The target is a 2Fe-2S iron-sulfur cluster-binding protein from Microbacteriaceae. The site spans several strands, neighbouring loops and a little helix, mixing charged and nonpolar side chains.

Target sequence: MTRIVYVLPDGAERLVEASDGESLMRAALQNDISEIVGECGGEMSCGTCHVYIDDAPDGIDPQSRDERELLDMVDSARPSSRLACQIAVRPELAGLCVRIADAQ

Starting antibody Fv: VH: EVQLVQSGAEVKKPGESLKISCKGSGYTSTIKLIGWVRQMPGKGLEWMGIIFLSDSDTRYSPSFQGQVTISADKSITTAYLQWSSLKASDTAMYYCARHRPLIGLDYWGQGTLVTVSS VL: DIVMTQTPLSSPVTLGQPASISCRSSQSLDLGKTAIPPSWLQQRPGQPPRLLIYDLSTRASGVPDRFSGSGAGTDFTLKISRVEAEDVGVYYCMQSRYYPPTFGGGTKVEIK

Predicted structure:
């Protein structure tokens, strides 16, 4: 179990004890953090699991070309933007702050 | 060691504008969020809002929304708190603090005393 | 907004005796497995606040082991096992589980 902190669009904080190997999107959804939408179920076709990760550790899954291209179509994308479905929980991510992007 | 150094005390009249600052030093790469806290004379602590230095994303307490402006200059690790028109009721001590999700407000500035009187 | 109710408002204590400060939230801070326990701050006279306890029971750097935190749900406690003169001040709890973050009203610890 790895501790992940989600910051909701309004600024509220949620601590999740996430199972290693599951995605940041699934960990949030399984803990009733519905602010991450995830409409495509993690298939990387909709961009609705958009988060900002400002303090990414070296062990974080790298951004693929497909992820980067999808995020380029998202108006609120920033250099810290990631798709939560593309990042697996690992012990190296303990204490990671995941800022959920506003849906609009 | 992280330090937050605030701008000096201010004496103002109602209706004047003011911008106070909070500058980080030390391990500044660890300063990602800065929060502002008001303490009226003899009173407790009031959370005013936070700002993400990376992109200036800002969140306000409903009590302070529209009353102040929080801004930042990430190139110098500095956050600002600003009033366009001060009121006597704005007389208070204002603190900035580093915010870390889960942990809270772990390093505090020395405070900036703002006095608004005619 | 979440109300954090602290009791007592004032705690006069004889040096070397324990002090206990309660913080009660208007809603559970551990609902739905996404708990964020409150943190505890100390404000000595004339000084800015400083972090004492976070993550329920973890002492911040430089905080003596006479300070301990505990609690669950809506009820949280800060204890000072043996009050020293330097412990005089106001203690605040703070929650960030719900928007906006809120502080308790404070508990003044003083030497009687």
């Amino acid at each position: 179990m790895t501790r992940i902190v989600y910051v909701l669009p309004d600024g509220a904080e949620r601590l999740v004890e996430a199972s290693d190997g599951e995605s940041l999107m699934r960990a949030a959804l399984q803990n009733d953090i519905s602010e991450i939408v995830g409409e495509c179920g993690g298939e990387m076709s909709c961009g609705t699991c958009h988060v900002y990760i400002d303090d990414a550790p070296d062990g974080i899954d790298p951004q693929s070309r497909d992820e980067r291209e999808l995020l380029d179509m998202v108006d609120s994308a920033r250099p810290s933007s990631r798709l939560a479905c593309q990042i697996a929980v690992r012990p190296e991510l303990a204490g990671l702050c995941v800022r959920i992007a506003d849906a609009q | 060691e992280v330090q937050l150094v605030q701008s000096g005390a201010e004496v103002k009249k109602p209706g004047e504008s003011l911008k106070i600052s909070c500058k980080g030093s030390g391990y500044t790469s660890t300063i990602k969020l800065i929060g502002w806290v008001r303490q009226m004379p003899g009173k407790g602590l009031e959370w005013m809002g936070i700002i993400f230095l990376s992109d200036s994303d800002t969140r306000y307490s409903p009590s302070f929304q529209g009353q102040v402006t929080i801004s930042a200059d990430k190139s110098i690790t500095t956050a600002y708190l600003q009033w366009s028109s001060l009121k006597a009721s704005d007389t208070a001590m204002y603190y900035c603090a580093r915010h870390r999700p889960l942990i809270g407000l772990d390093y505090w500035g020395q405070g900036t005393l703002v006095t608004v009187s005619s | 907004d979440i109300v954090m109710t602290q009791t007592p408002l004032s705690s006069p204590v004889t040096l070397g005796q324990p002090a206990s400060i309660s913080c009660r939230s208007s809603q559970s801070l551990d609902l739905g497995k996404t708990a964020i326990p409150p943190s505890w701050l100390q404000q000595r006279p004339g000084q800015p606040p400083r972090l004492l306890i976070y993550d329920l029971s973890t002492r911040a750097s430089g905080v003596p082991d006479r300070f301990s935190g505990s609690g669950a749900g809506t009820d949280f406690t800060l204890k000072i096992s043996r009050v020293e003169a330097e412990d005089v001040g106001v203690y605040y709890c703070m929650q960030s589980r719900y928007y906006p973050p809120t502080f308790g009203g404070g508990t003044k610890v003083e030497i009687k």

Every structure and binding verdict here comes from computation rather than measurement. H: and L: mark the binder's heavy and light chains, and unprefixed residues are the target's. Numbering is sequential along each chain. Each variant is built on and compared with the incumbent, the best design so far.

L:Thr34 touches Arg14 and Asn31, while L:Arg97 lies against Arg14, hydrogen-bonding to it through the backbone. Is the variant with L:T34F and L:R97Q a tighter or looser binder than the start?

Looser, by prediction. No reliable pose emerges, so contacts cannot explain why.

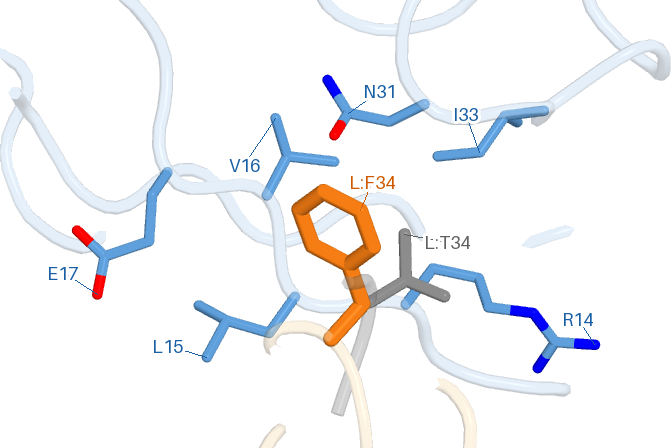
L:T34F, with the old side chain gray, the new orange, and target residues including Arg14 and Asn31 blue. Throughout, dashed lines are the polar contacts of just the one model drawn; the description keeps to bonds found in a majority of the models.

H:Ser54 hydrogen-bonds to Asp54, and H:Leu102 touches Leu15 while its backbone bonds to Glu13. True or false: H:S54N with H:L102V would boost affinity?

False; predicted affinity stays about level, and the incumbent stays. Both hydrogen bonds survive, and valine reaches Val5 while nearby packing shifts, suggesting some tolerance for conservative substitutions.

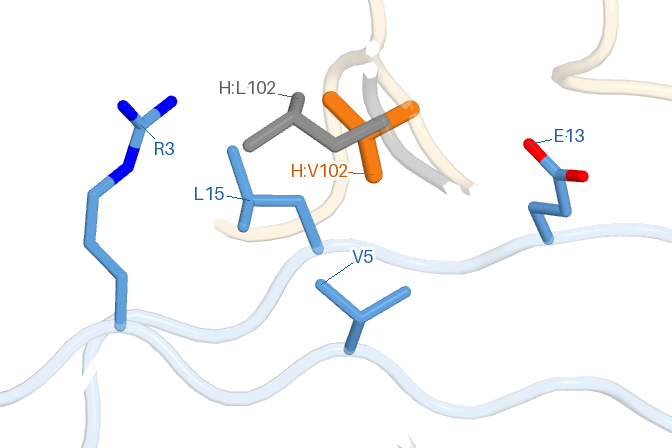
H:L102V with Arg3, Val5, Glu13 and Leu15.

Does L:T34Y with L:R97Y, replacing the same neighbours of Arg14 as before, make this a weaker binder?

Yes, it is predicted to be weaker. The variant cannot be placed dependably, leaving the cause open.

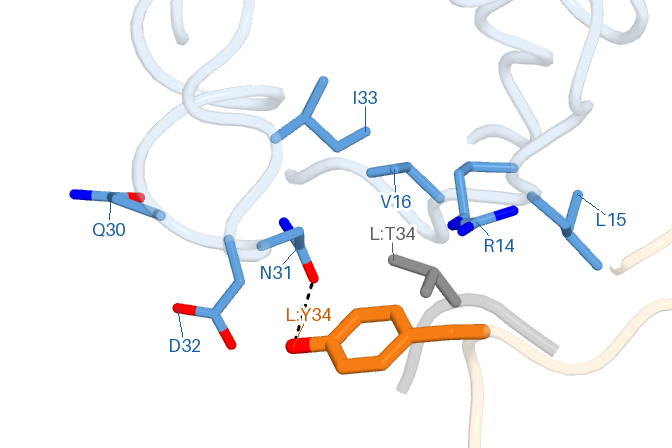
L:T34Y with Arg14, Gln30 and Asn31.

L:Thr34 meets Arg14 and Asn31, whereas L:Tyr98 only grazes Ala12. What affinity change is expected from L:T34Q with L:Y98D?

A decrease is expected, again without a trustworthy pose. Losing threonine is the common thread in the setbacks so far, although that change is not isolated.

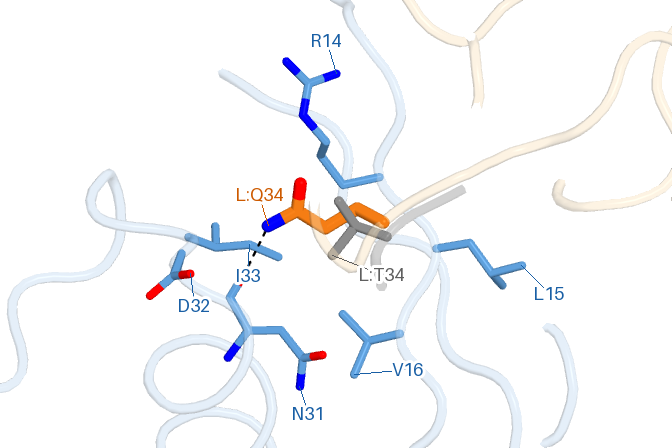
L:T34Q with Arg14, Leu15 and Asn31.

L:Ser96 hydrogen-bonds to Glu13 through backbone and side chain, and L:Tyr99 rests against Asp10. Is the binder improved by L:S96T with L:Y99F?

It appears so, by a large predicted margin, and this becomes the incumbent. Threonine keeps serine's bonds, phenylalanine covers Gly11 as well as Asp10, and H:Pro101 gains contact with Glu13. Adding a methyl and removing a hydroxyl may improve the fit, but neither can be credited alone.

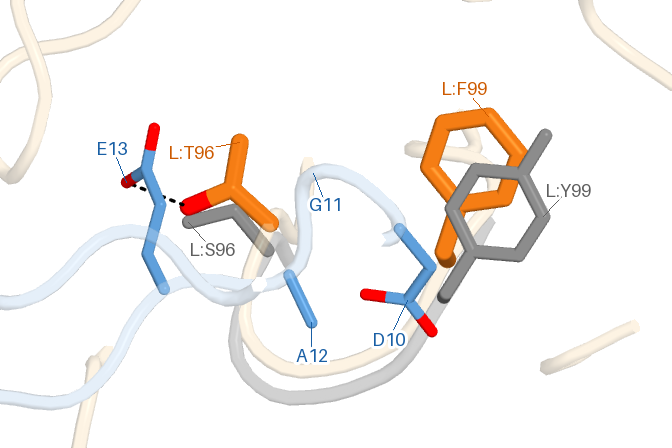
L:S96T and L:Y99F with Asp10, Gly11, Ala12 and Glu13.

L:Ala35 brushes Leu15, and L:Arg97 holds its positive charge near Arg14. What consequence does L:A35S with L:R97Y have for binding?

Predicted binding strengthens, and both substitutions carry forward. Serine still only brushes Leu15, while tyrosine preserves the packing and backbone bond with Arg14, probably relieving charge repulsion. Tyrosine's earlier setback may therefore reflect its partner, L:T34Y.

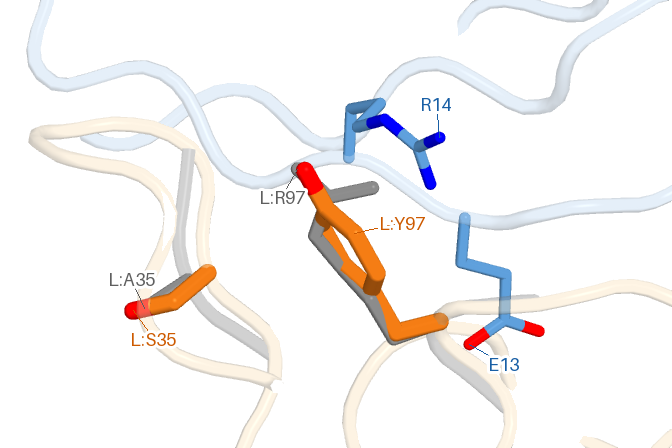
L:R97Y and L:A35S with Glu13 and Arg14.

H:Ser54 now hydrogen-bonds to Asp54 and Arg99, and L:Tyr97 leans on Arg14. Is the variant with H:S54R and L:Y97Q tighter or looser than the incumbent?

Far looser, as modelled. Arginine trades serine's bonds for contact with Ser80, and glutamine keeps only the backbone bond to Arg14. Some packing against Glu13 and Leu15 also disappears, so several losses may add up.

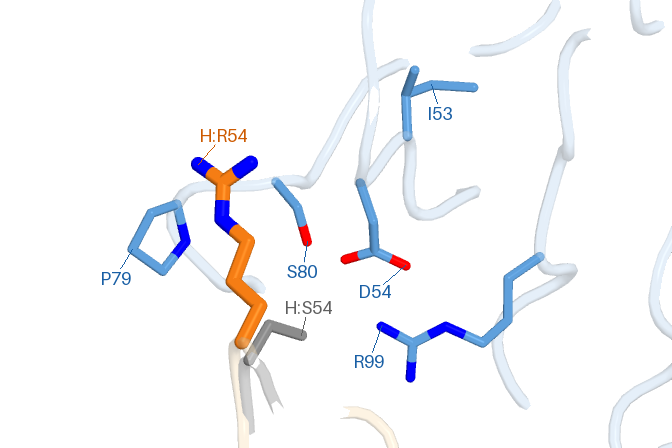
H:S54R with Asp54, Ser80 and Arg99.

H:Arg59 hydrogen-bonds to Pro9's backbone, while L:Thr34 touches Arg14 and pairs backbones with Leu15. True or false: H:R59H with L:T34F would raise affinity?

False; computed affinity falls sharply. Histidine meets Asp10 and phenylalanine meets Val16 and Asn31, but both hydrogen bonds vanish. The new packing seemingly cannot replace them.

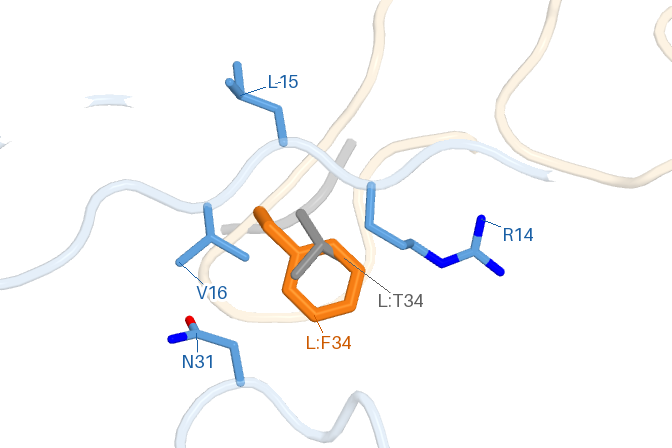
L:T34F with Arg14, Leu15, Val16 and Asn31.

L:Ile36 lies across Glu13, Arg14 and Leu15, and L:Phe99 covers Asp10 and Gly11. Does L:I36D with L:F99M weaken the binder?

Yes, greatly, in the prediction. Methionine retains the loop contacts and adds Ala12, but aspartate gives up isoleucine's packing and puts negative charge beside Glu13, making it the likelier culprit.

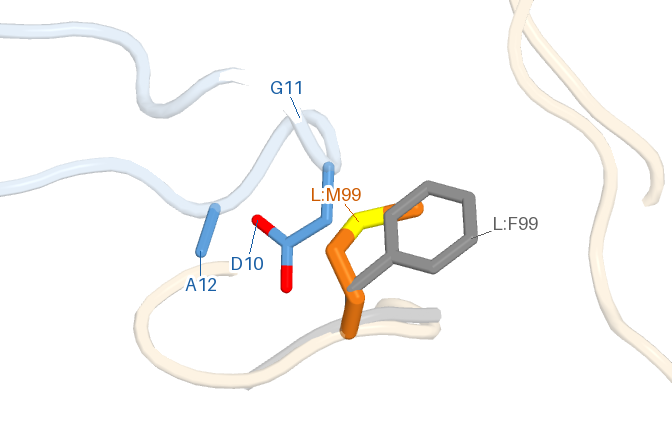
L:F99M with Asp10, Gly11 and Ala12.

L:Tyr97 sits against Arg14, and L:Phe99 against Asp10 and Gly11. What is the expected affinity change for L:Y97E with L:F99L?

A large predicted decrease. Removing both rings may cost packing, though there is no dependable pose to show it.

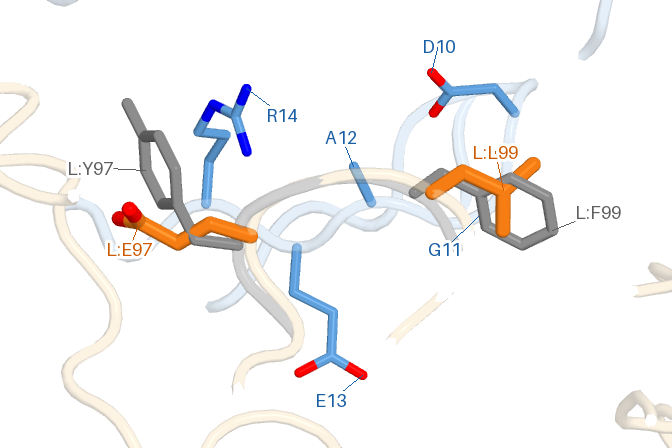
L:Y97E and L:F99L with the target stretch from Asp10 to Arg14.

H:Phe52 contacts Arg99, and L:Phe99 the Asp10 loop. Is the binder improved by H:F52R with L:F99L?

It appears not; predicted binding is much worse, and the pose is uncertain. Arginine might repel Arg99, but leucine, shared with the previous variant, is also suspect.

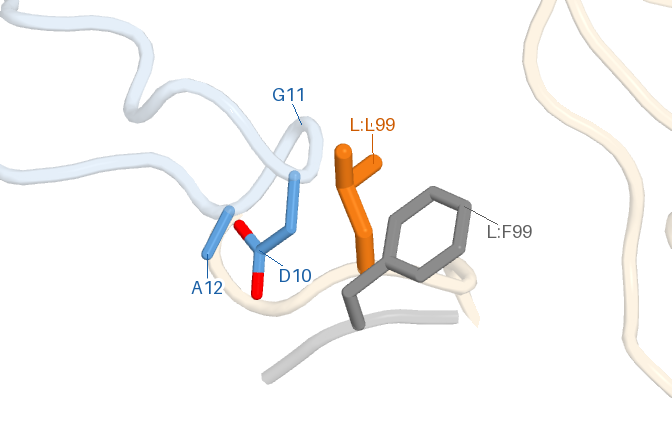
L:F99L with Asp10, Gly11 and Ala12, the variant overlaid on the earlier design's pose.

H:Asp55 touches Arg78 and forms a salt bridge with Arg99, while L:Ser35 skims Leu15. What does H:D55R with L:S35K do to binding?

Modelled binding becomes weaker. Lysine remains peripheral. Arginine hydrogen-bonds to Tyr52 but faces Arg99 with like charge, and neighbouring binder residues lose contacts with Asp54 and Asp55. The charge reversal is the likelier cause.

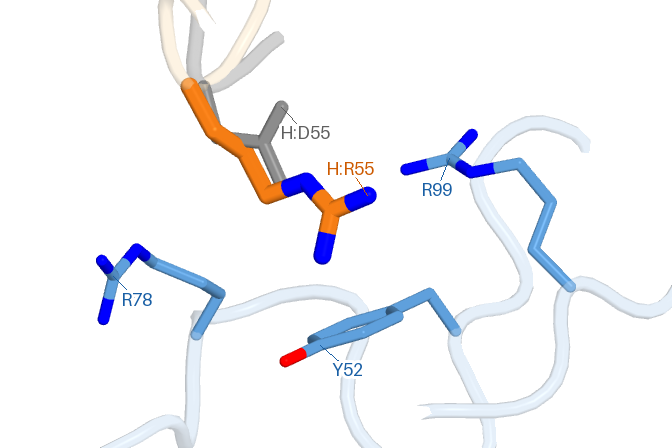
H:D55R with Tyr52, Arg78 and Arg99.

L:Lys33 rests on Asn31, and L:Asp55 forms a salt bridge with Arg3. Is the variant with L:K33Q and L:D55W tighter or looser?

Much looser, by prediction. Glutamine hardly reaches Asn31 or Leu15, and tryptophan touches Arg3 without balancing its charge. Either loss could matter.

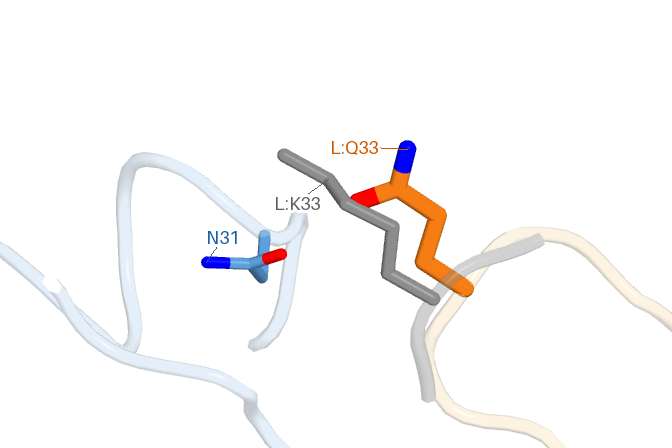
L:K33Q with Asn31.

L:Thr34 and L:Tyr97 both press against Arg14. True or false: L:T34N with L:Y97T would boost affinity?

False; predicted affinity goes down. Asparagine keeps the backbone bond to Leu15 and adds hydrogen bonds to Asn31, but neither new residue packs against Arg14. That cover may be worth more than the added bonds, even though L:Leu31 now touches Arg14.

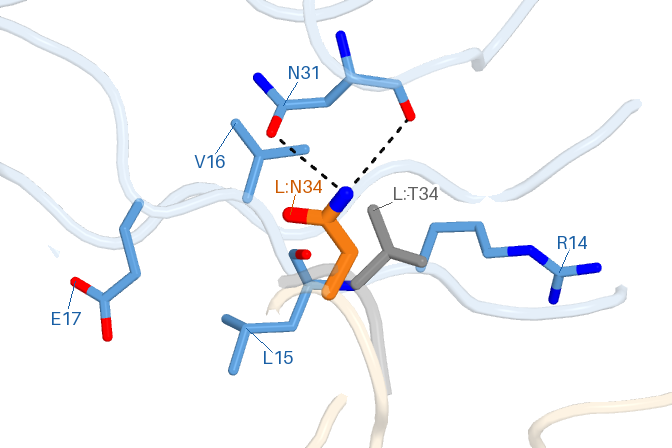
L:T34N with Arg14, Leu15 and Asn31.

H:Asp55 pairs with Arg99, and L:Asp55 with Arg3. Does H:D55P with L:D55N make this a weaker binder?

Yes, weaker, as computed. Proline contacts Tyr52, Arg78 and Arg99, with a backbone bond to the last, while asparagine scarcely reaches Arg3. A new salt bridge from H:Arg59 to Asp102 apparently cannot offset those lost.

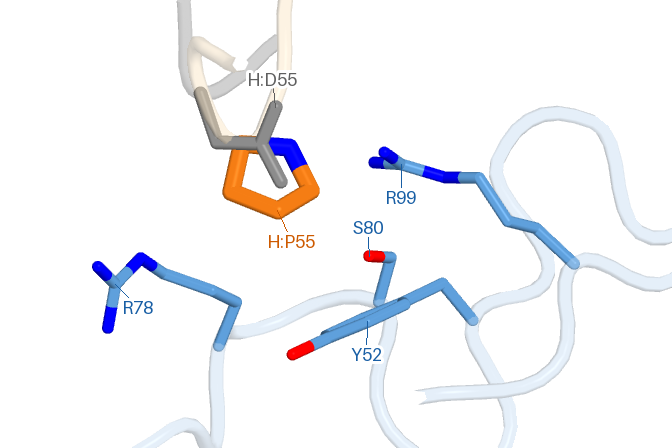
H:D55P with Tyr52, Arg78, Ser80 and Arg99.

H:Leu33 has no persistent target contact, and H:Phe52 lies against Arg99. What affinity change is expected from H:L33Q with H:F52V?

An increase is expected, and both substitutions are kept. Valine still contacts Arg99, glutamine lightly touches Cys97 and Arg99, and the backbone bond with Leu15 passes from L:Thr34 to L:Ser35. These small shifts do not clearly explain the gain.

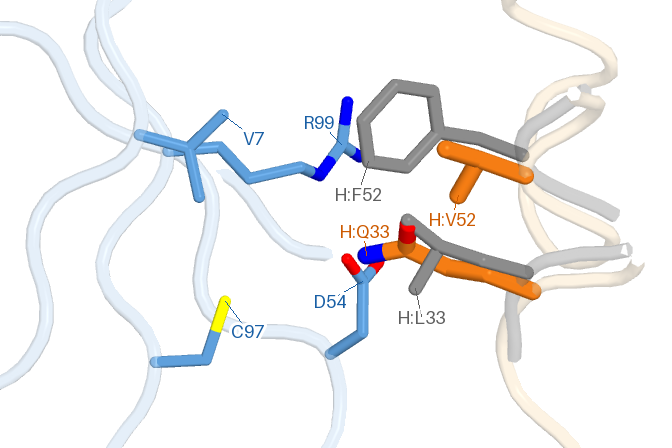
H:F52V and H:L33Q with Val7, Asp54, Cys97 and Arg99.

Which design is best overall?

This last incumbent, carrying H:L33Q, H:F52V, L:A35S, L:S96T, L:R97Y and L:Y99F. Its interface is modelled with confidence, and it is predicted to bind far better than the start.

Final sequence: VH: EVQLVQSGAEVKKPGESLKISCKGSGYTSTIKQIGWVRQMPGKGLEWMGIIVLSDSDTRYSPSFQGQVTISADKSITTAYLQWSSLKASDTAMYYCARHRPLIGLDYWGQGTLVTVSS VL: DIVMTQTPLSSPVTLGQPASISCRSSQSLDLGKTSIPPSWLQQRPGQPPRLLIYDLSTRASGVPDRFSGSGAGTDFTLKISRVEAEDVGVYYCMQTYYFPPTFGGGTKVEIK

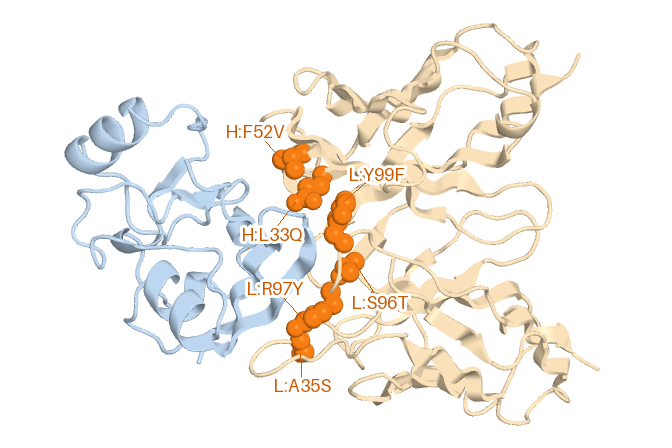
The final complex, with the target pale blue, the binder pale orange and the substituted side chains as orange spheres.

What does this target want from a binder?

The predictions favor hydrogen bonds and uncharged packing along the stretch from Asp10 to Leu15. H:His99, L:Thr96 and the H:Leu102 backbone bond to Glu13, while nonpolar L:Ile36, H:Pro101 and H:Leu102 cover the strands. Aromatic L:Tyr97 and L:Phe99 appear to suit Arg14 and the Asp10 loop, with compact L:Thr34 and L:Ser35 alongside.

Around this core, they favor acids facing arginines: H:Asp55 and H:Asp57 at Arg99, and L:Asp55 at Arg3. Small, polar H:Ser54 bonds to Asp54, long H:Arg59 reaches Pro9, and H:Val52 with H:Gln33 is preferred near Arg99.

They disfavor replacing L:Thr34, removing the rings at L:Tyr97 and L:Phe99, giving up those salt bridges and bringing like charges together. Because the substitutions come in pairs, each single-position preference remains an inference.